# Side-chain replacements in a minibinder against rat CD276

The target was the Ig-like V-type domain of CD276 antigen from Rattus norvegicus.

Target sequence: VEVQVSEDPVVALVDTDATLRCSFSPEPGFSLRQLNLIWQLTDTKQLVHSFTEGRDQGSAYANRTALFPDLLVQGNASLRLQRVRVTDEGSYTCFVSIQDFDSAAVSLQVA

Starting binder sequence: PRWIKRKLEKYLKLYFKYDRKGKIAEMLQVAGYFLDLFEEIKRRIKKKKKSKRIIRKVKKVILKESKKVSPKGRKLLTRIVTRLVERAVSQ

Predicted structure:
Amino acid sequence: VEVQVSEDPVVALVDTDATLRCSFSPEPGFSLRQLNLIWQLTDTKQLVHSFTEGRDQGSAYANRTALFPDLLVQGNASLRLQRVRVTDEGSYTCFVSIQDFDSAAVSLQVA
Amino acid sequence: PRWIKRKLEKYLKLYFKYDRKGKIAEMLQVAGYFLDLFEEIKRRIKKKKKSKRIIRKVKKVILKESKKVSPKGRKLLTRIVTRLVERAVSQ
């Protein structure tokens, strides 16, 4: 699997929503039961959101994060962060495992 | 190198803990620690051939120790380490 994220920082205004884009290329016949996906703060290793073994395990970020469930099967692992706070600023890593593994990190800047 | 061995033992113990509890998301979380370890090796060991050799030795140790985890945990750890090492030595 190849994971891709935005190369440029994502800029979001305080108290608005931000989308951290992450995509992977699923093989034909891919099903969500094969997917293990986390979003993690790059520096602290704190879990932000997880989807494991076909189940959205929810947000560890005070219920302010969501995946796009209709798009996951198409390889869209993007994370929506709701009502951004200055303390949310930082680097976020998208980790994807299907039959193999990949990850990529994206920066969020808050203004 | 002793600092590498200490970090490796710490991260493997953490992975084993989550494997015994069946906590897949937390097992993936350990991937971030392995990523940091490989980046730190590359940063501290300036000779590229030496750093790549050490990273490959670390991979061998992880795969040997992975026999102590559940079959599912072993598959996941193998996928993680194989990819992270591949990326780390491909420069």

All structures and outcomes described here were predicted computationally, and none was measured in an experiment.

## Ala31Val/Gly32Gln/Lys72Tyr

The Ala31Val/Gly32Gln/Lys72Tyr mutant was expected to be a far weaker binder than the starting design, and it could not be placed reliably on the target. Originally, Ala31 in binder helix 2 lay against target Phe95 and Phe101, Gly32 grazed target Gln40, Lys45 and Phe95, and Lys72 in helix 4 formed a salt bridge with target Glu53. Larger side chains may have crowded the close approach of helix 2, but their effect could not be separated from the loss of charge.

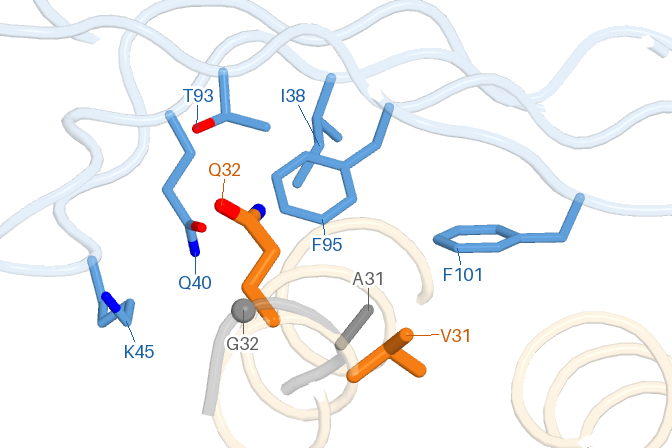
Gly32Gln and Ala31Val laid onto the earlier pose near target Gln40, Lys45, Phe95 and Phe101, with old side chains gray, new ones orange and target residues blue. Each close-up shows one of several predicted models, with close polar atoms joined by dashes; the description keeps to bonds found in a majority of the models.

## Ala25Gly/Leu28Val/Arg79Lys/Arg83Lys

With Ala25Gly/Leu28Val/Arg79Lys/Arg83Lys, the modelled interaction became much weaker, and no dependable complex emerged. In helix 2, Ala25 had skimmed the target around Leu47, while Leu28 had rested against target Asn36, Ile38 and Phe101. In helix 4, Arg79 had hydrogen-bonded to the backbone of target Ile98 and Gln99, and Arg83 had paired with target Asp102. Valine has less reach than leucine, glycine can loosen a helix, and lysine offers fewer hydrogen bonds than arginine, so several causes were plausible.

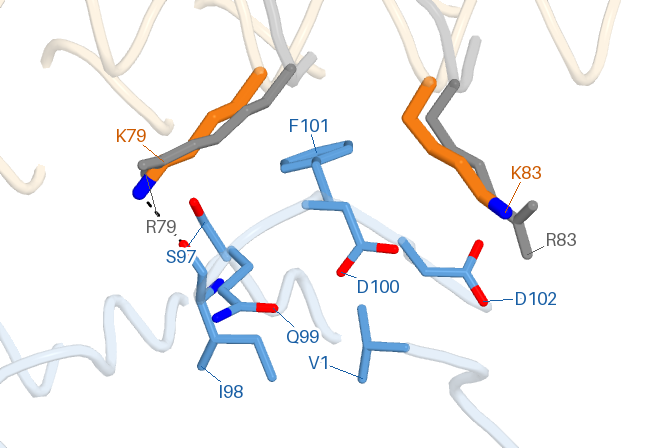
Arg79Lys and Arg83Lys beside target Ile98, Gln99, Asp100, Phe101 and Asp102.

## Ile24Ala/Tyr33Gln/Arg79Ala

Ile24Ala/Tyr33Gln/Arg79Ala was predicted to be neutral and was not carried forward. In helix 2, Ala24 kept contact with target Thr52 but lost Asn36, and Gln33 only brushed target Lys45, where tyrosine had rested. Ala79 still met target Asp100 but gave up the backbone hydrogen bonds. Elsewhere, binder Glu26 left target Leu47, binder Gln29 reached target Ile38, and binder Arg87 bonded to the backbone of target Ser103. These gains may have offset the losses.

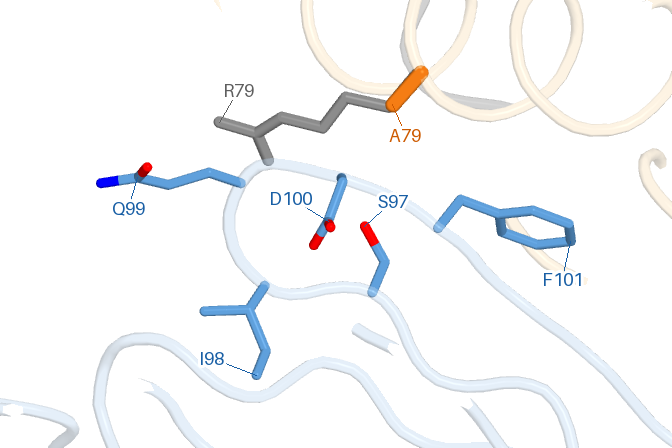
Arg79Ala facing target Ile98, Gln99 and Asp100.

## Arg87Lys

Arg87Lys left the modelled interaction essentially unchanged, so the starting design remained the best so far. This helix 4 position kept its salt bridge with target Asp102 and added a hydrogen bond to the backbone of target Ser103. Either positive side chain appeared to suit the site, and the added bond brought no evident advantage.

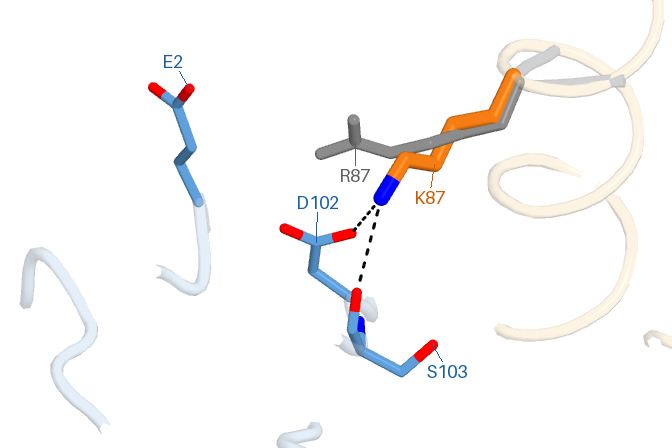
Arg87Lys with target Glu2, Asp102 and Ser103.

## Arg87Asp

The Arg87Asp replacement was predicted to be deleterious and was discarded. Where arginine had formed a salt bridge with target Asp102, aspartate placed one negative charge close to another. Together with the tolerance of lysine, this suggested that binder position 87 depended more on charge than on the exact shape of its side chain.

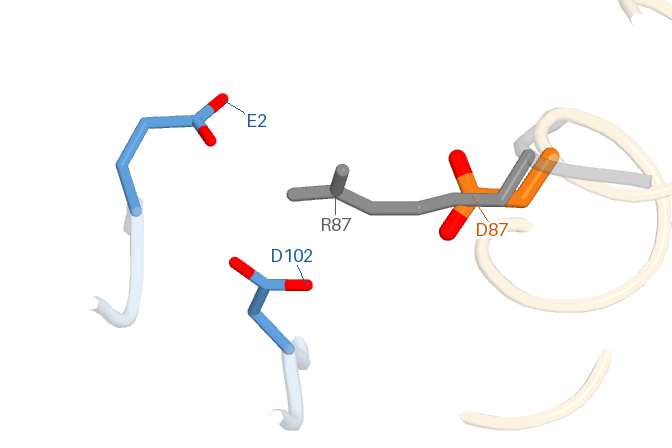
Arg87Asp with target Glu2 and Asp102.

## Phe16Lys

No appreciable change in binding was predicted for Phe16Lys, and it was not retained. Neither residue at this helix 1 position made a persistent contact with the target, which probably explained why exchanging an aromatic ring for a charged group mattered so little.

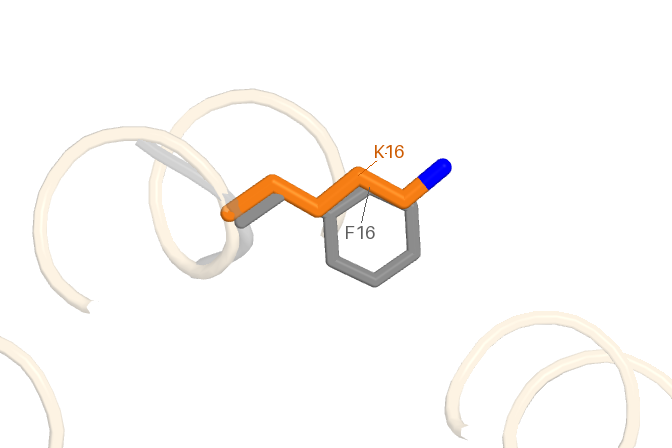
Phe16Lys, with no target residue near enough to be drawn.

## Ala25Ile/Glu26Ile/Tyr33Glu

Ala25Ile/Glu26Ile/Tyr33Glu was predicted to be strongly deleterious relative to the starting design, and its binding arrangement was uncertain. Ala25 had lain at the edge of contact with target Ile38, Leu47, Ser50 and Thr52, while Glu26 had leaned on target Leu47 and Tyr33 on target Lys45. Isoleucine may have been too bulky at position 25, although this was not tested alone. Any attraction between Glu33 and target Lys45 evidently did not compensate.

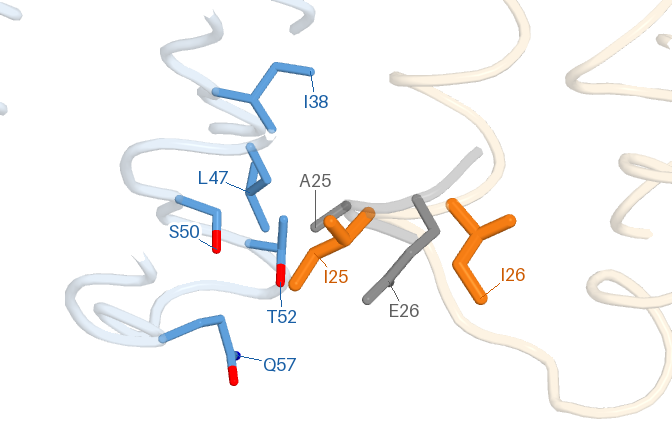
Ala25Ile and Glu26Ile near target Ile38, Leu47, Ser50 and Thr52.

## Ala25Gly/Leu35Thr/Arg79Lys/Arg83Lys

The Ala25Gly/Leu35Thr/Arg79Lys/Arg83Lys mutant was expected to bind about as well as the starting design, which stayed the best so far. Gly25 remained marginally in contact, and Thr35 in helix 2 lost leucine's faint contact with target Ser103. Lys79 kept the backbone hydrogen bond to target Ile98 but not to Gln99. Lys83 still lay against target Phe101 and Asp102, without the salt bridge, while binder Arg87 gained a bond to the backbone of target Ser103.

The same replacements at positions 25, 79 and 83 had fared far worse alongside Leu28Val. This pointed to Val28 as the likelier cause of that loss, although the mutants also differed at position 35.

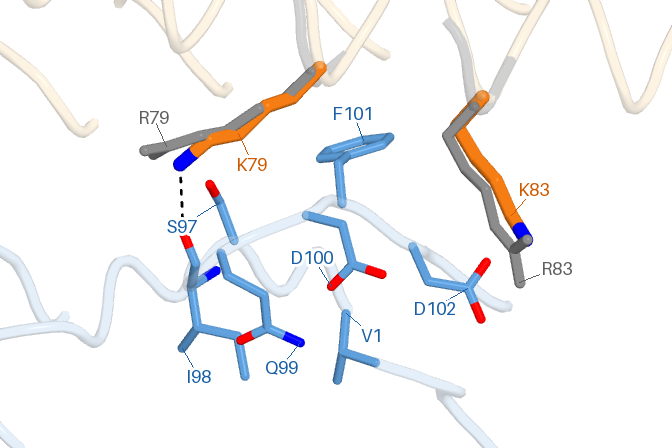
Arg79Lys and Arg83Lys along target residues Ser97 to Asp102.

## Pro1Leu/Arg79Gln/Ile80Met/Arg87Lys

With Pro1Leu/Arg79Gln/Ile80Met/Arg87Lys, the modelled interaction grew stronger, and this mutant became the best design so far. Gln79 exchanged the bond to target Ile98 for one to Ser97, while keeping the bond to the Gln99 backbone. Met80, like isoleucine before it, lay against target Phe101, and Lys87 engaged target Asp102 and the Ser103 backbone. Binder Leu35 also settled against target Phe95, whereas position 1 made no lasting contact.

The glutamine amide and flexible methionine may have fitted helix 4 better to this surface. Arg87Lys alone had been neutral, but none of the other replacements was isolated.

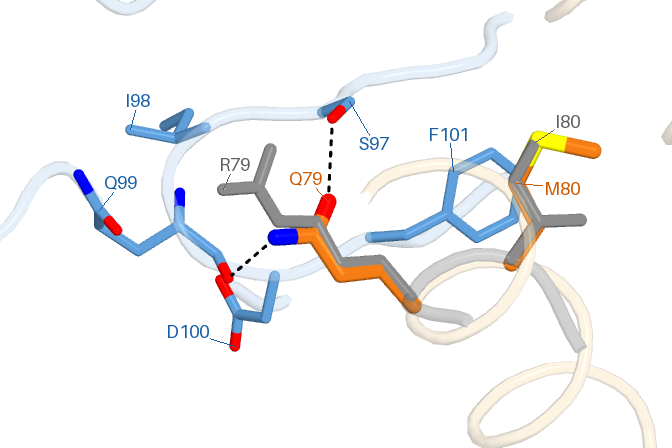
Arg79Gln and Ile80Met beside target Ser97, Gln99, Asp100 and Phe101.

## Ile24Tyr

Adding Ile24Tyr to the new best design was expected to give a weaker binder, and it was not kept. Ile24 had contacted target Asn36, Thr52 and Glu53, of which tyrosine retained only Thr52. The long, flat ring perhaps fitted this site poorly. Fewer contacts alone were an incomplete explanation, because alanine had also touched only Thr52 in a neutral mutant.

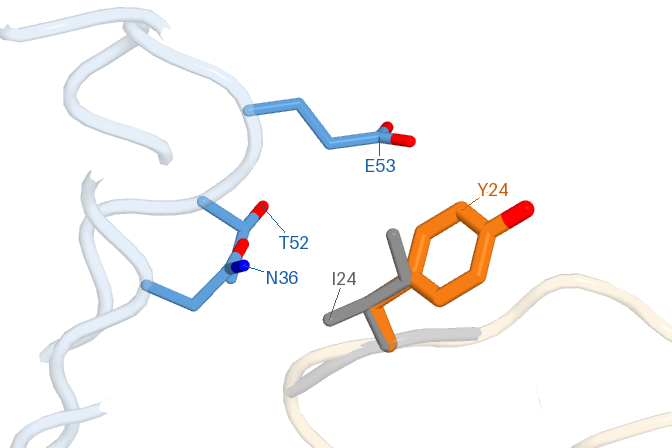
Ile24Tyr with target Asn36, Thr52 and Glu53.

## Arg83Phe

Arg83Phe made the modelled interaction far weaker than that of the best design so far. Phenylalanine still lay against target Phe101 and Asp102 but could not form the salt bridge. Binder Lys87, a helical turn away, also lost its links to target Asp102 and Ser103. Since Lys83 had been tolerated without its own salt bridge, the likelier causes were the removal of positive charge near the aspartate and the disruption of the neighbouring contacts.

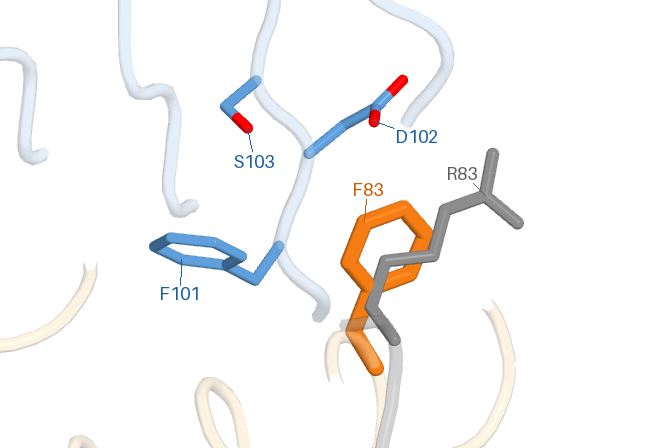
Arg83Phe next to target Phe101, Asp102 and Ser103.

## Lys72Arg/Gln79Met/Leu84Val

Lys72Arg/Gln79Met/Leu84Val was predicted to be deleterious and was set aside. Arg72 preserved the salt bridge with target Glu53. Met79 touched target Gln99 and Asp100 without glutamine's hydrogen bonds, and the shorter Val84 hardly reached target Phe101, against which leucine had rested. Either loss along helix 4 could have contributed.

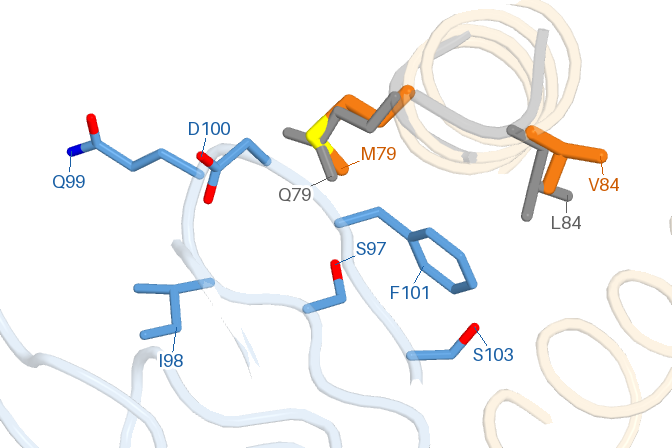
Gln79Met and Leu84Val near target Ser97, Gln99, Asp100 and Phe101.

## Lys75Glu

The charge reversal Lys75Glu was predicted to be neutral and was not adopted. Lys75 in helix 4 had made only glancing contact with target Gln99, and glutamate made none that persisted. Unlike position 87, this site had no salt bridge with the target to lose, which may have explained its tolerance.

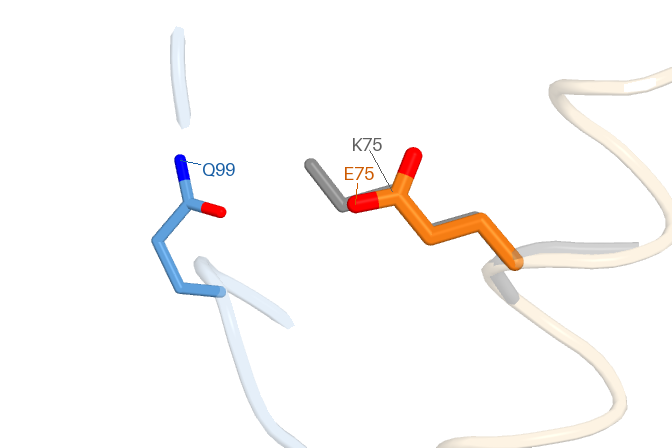
Lys75Glu and target Gln99.

## Leu28Met

Leu28Met was predicted to be beneficial and was carried into the best design so far. Both side chains contacted target Asn36 and Ile38, but methionine lay against target Phe95 where leucine had met Phe101. Its longer, unbranched chain probably adapted better to the surface of these strands. A need for reach would also fit the suspected cost of valine here.

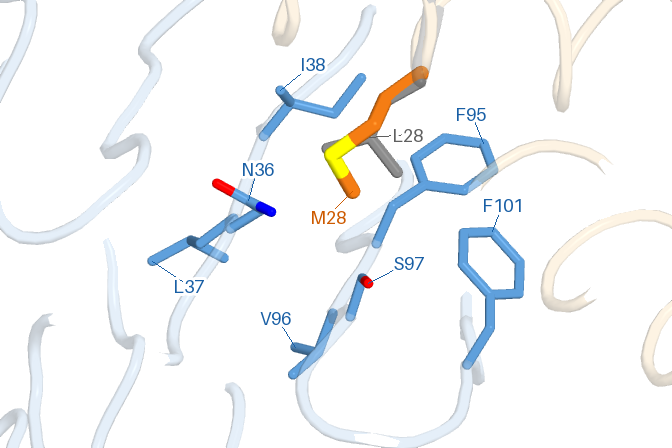
Leu28Met among target Asn36, Ile38, Phe95, Val96 and Phe101.

## Glu26Ile/Gln29Val/Gly32Glu/Tyr33Gln

A much weaker binder was expected from Glu26Ile/Gln29Val/Gly32Glu/Tyr33Gln, which gave no trustworthy complex and was dropped. Gln29 had made a backbone hydrogen bond with target Gln40 and bonded through its side chain to the backbone of target Lys45, which valine's side chain cannot do. Glu32 added bulk and charge where glycine had approached the target closely. The residues lying against target Leu47 and Lys45, binder Glu26 and Tyr33, changed too, so no single cause could be assigned.

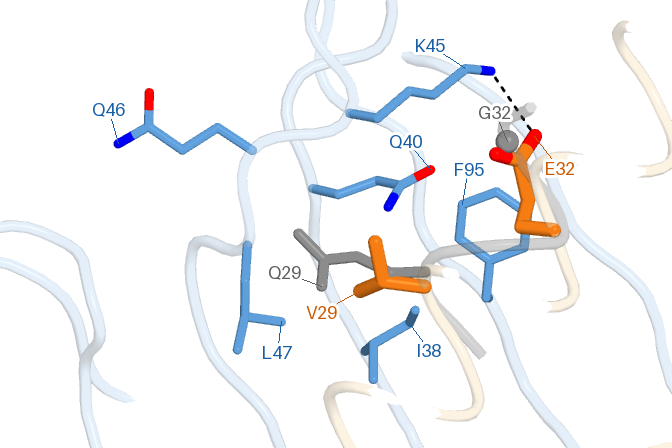
Gln29Val and Gly32Glu near target Gln40, Lys45, Leu47 and Phe95.

## Val85Ala

The modelled interaction was little affected by Val85Ala, and valine was retained. Neither side chain at this helix 4 position engaged the target consistently. Binder Leu35 lost its contact with target Phe95, apparently at little cost.

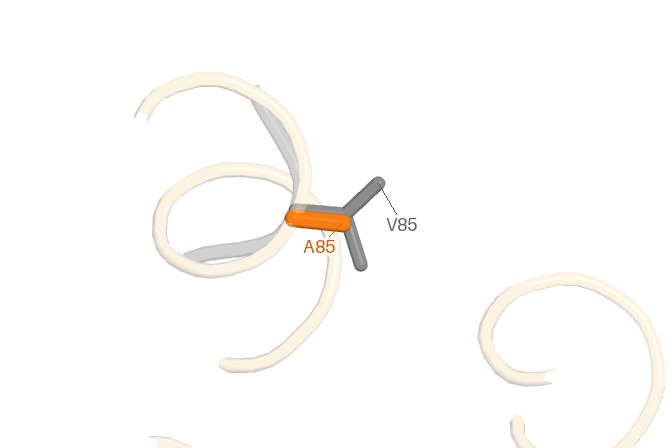
Val85Ala, with no target residue within drawing distance.

## Glu26Gly/Leu35Ile/Lys46Gly

The Glu26Gly/Leu35Ile/Lys46Gly mutant was expected to be a stronger binder than the best design so far, and its replacements were all kept. Gly26 gave up the contact with target Leu47, Ile35 maintained leucine's contact with target Phe95, and binder loop position 46 had no stable target contact before or after. Binder Gln29 gained contact with target Ile38. Helix 2 may have settled more favorably, but the contacts did not clearly explain the gain.

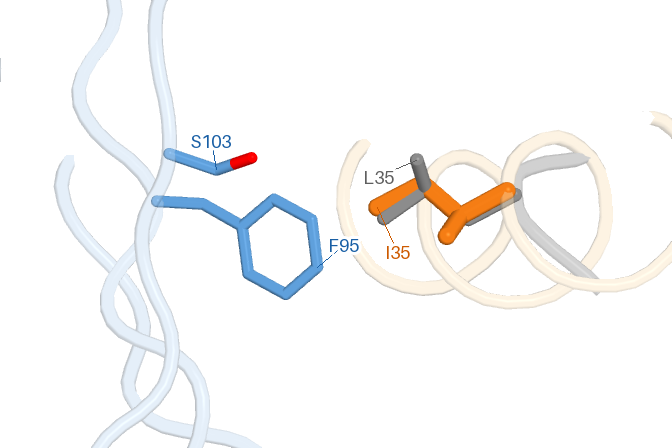
Leu35Ile with target Phe95 and Ser103.

## The final design and the target's preferences

The best design overall carried Pro1Leu/Glu26Gly/Leu28Met/Leu35Ile/Lys46Gly/Arg79Gln/Ile80Met/Arg87Lys. It was expected to be a far stronger binder than the starting design, and its interface was modelled with confidence.

Final binder sequence: LRWIKRKLEKYLKLYFKYDRKGKIAGMMQVAGYFIDLFEEIKRRIGKKKKSKRIIRKVKKVILKESKKVSPKGRKLLTQMVTRLVEKAVSQ

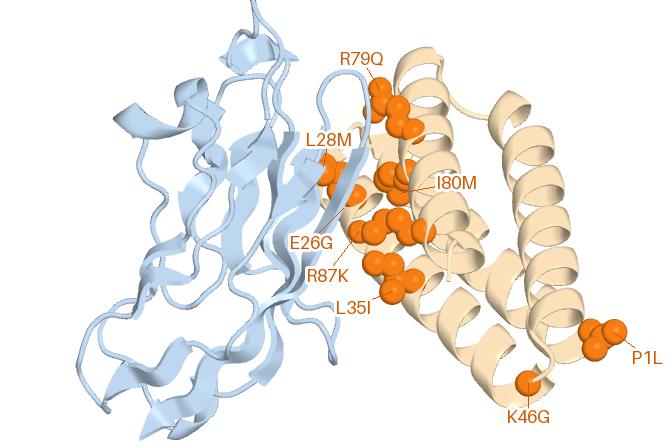
The final complex, with the target pale blue, the binder pale orange and side chains that differ from the start as orange spheres.

The predictions favored a binder that covered target Ile38, Phe95 and Phe101 with nonpolar side chains from helices 2 and 4. Methionine at binder position 28 was the only improvement shown in isolation, and Ala31, Ile35, Met80 and Leu84 completed this patch, with Ile24 nearby against target Asn36, Thr52 and Glu53. Around it, the favored design used glutamines at positions 29 and 79 to hydrogen-bond to the backbone of target loops, and positive residues at 83 and 87 to face target Asp102. Binder Asp36 and Lys72 paired with target Lys45 and Glu53, respectively, although their separate contributions were not established.

The predictions disfavored a negative charge at binder position 87, phenylalanine at 83 and tyrosine at 24. With less certainty, because the replacements came in combinations, they also argued against enlarging Ala25, Ala31 or Gly32, shortening positions 28 or 84 to valine, and exchanging Gln29 or Gln79 for a nonpolar residue.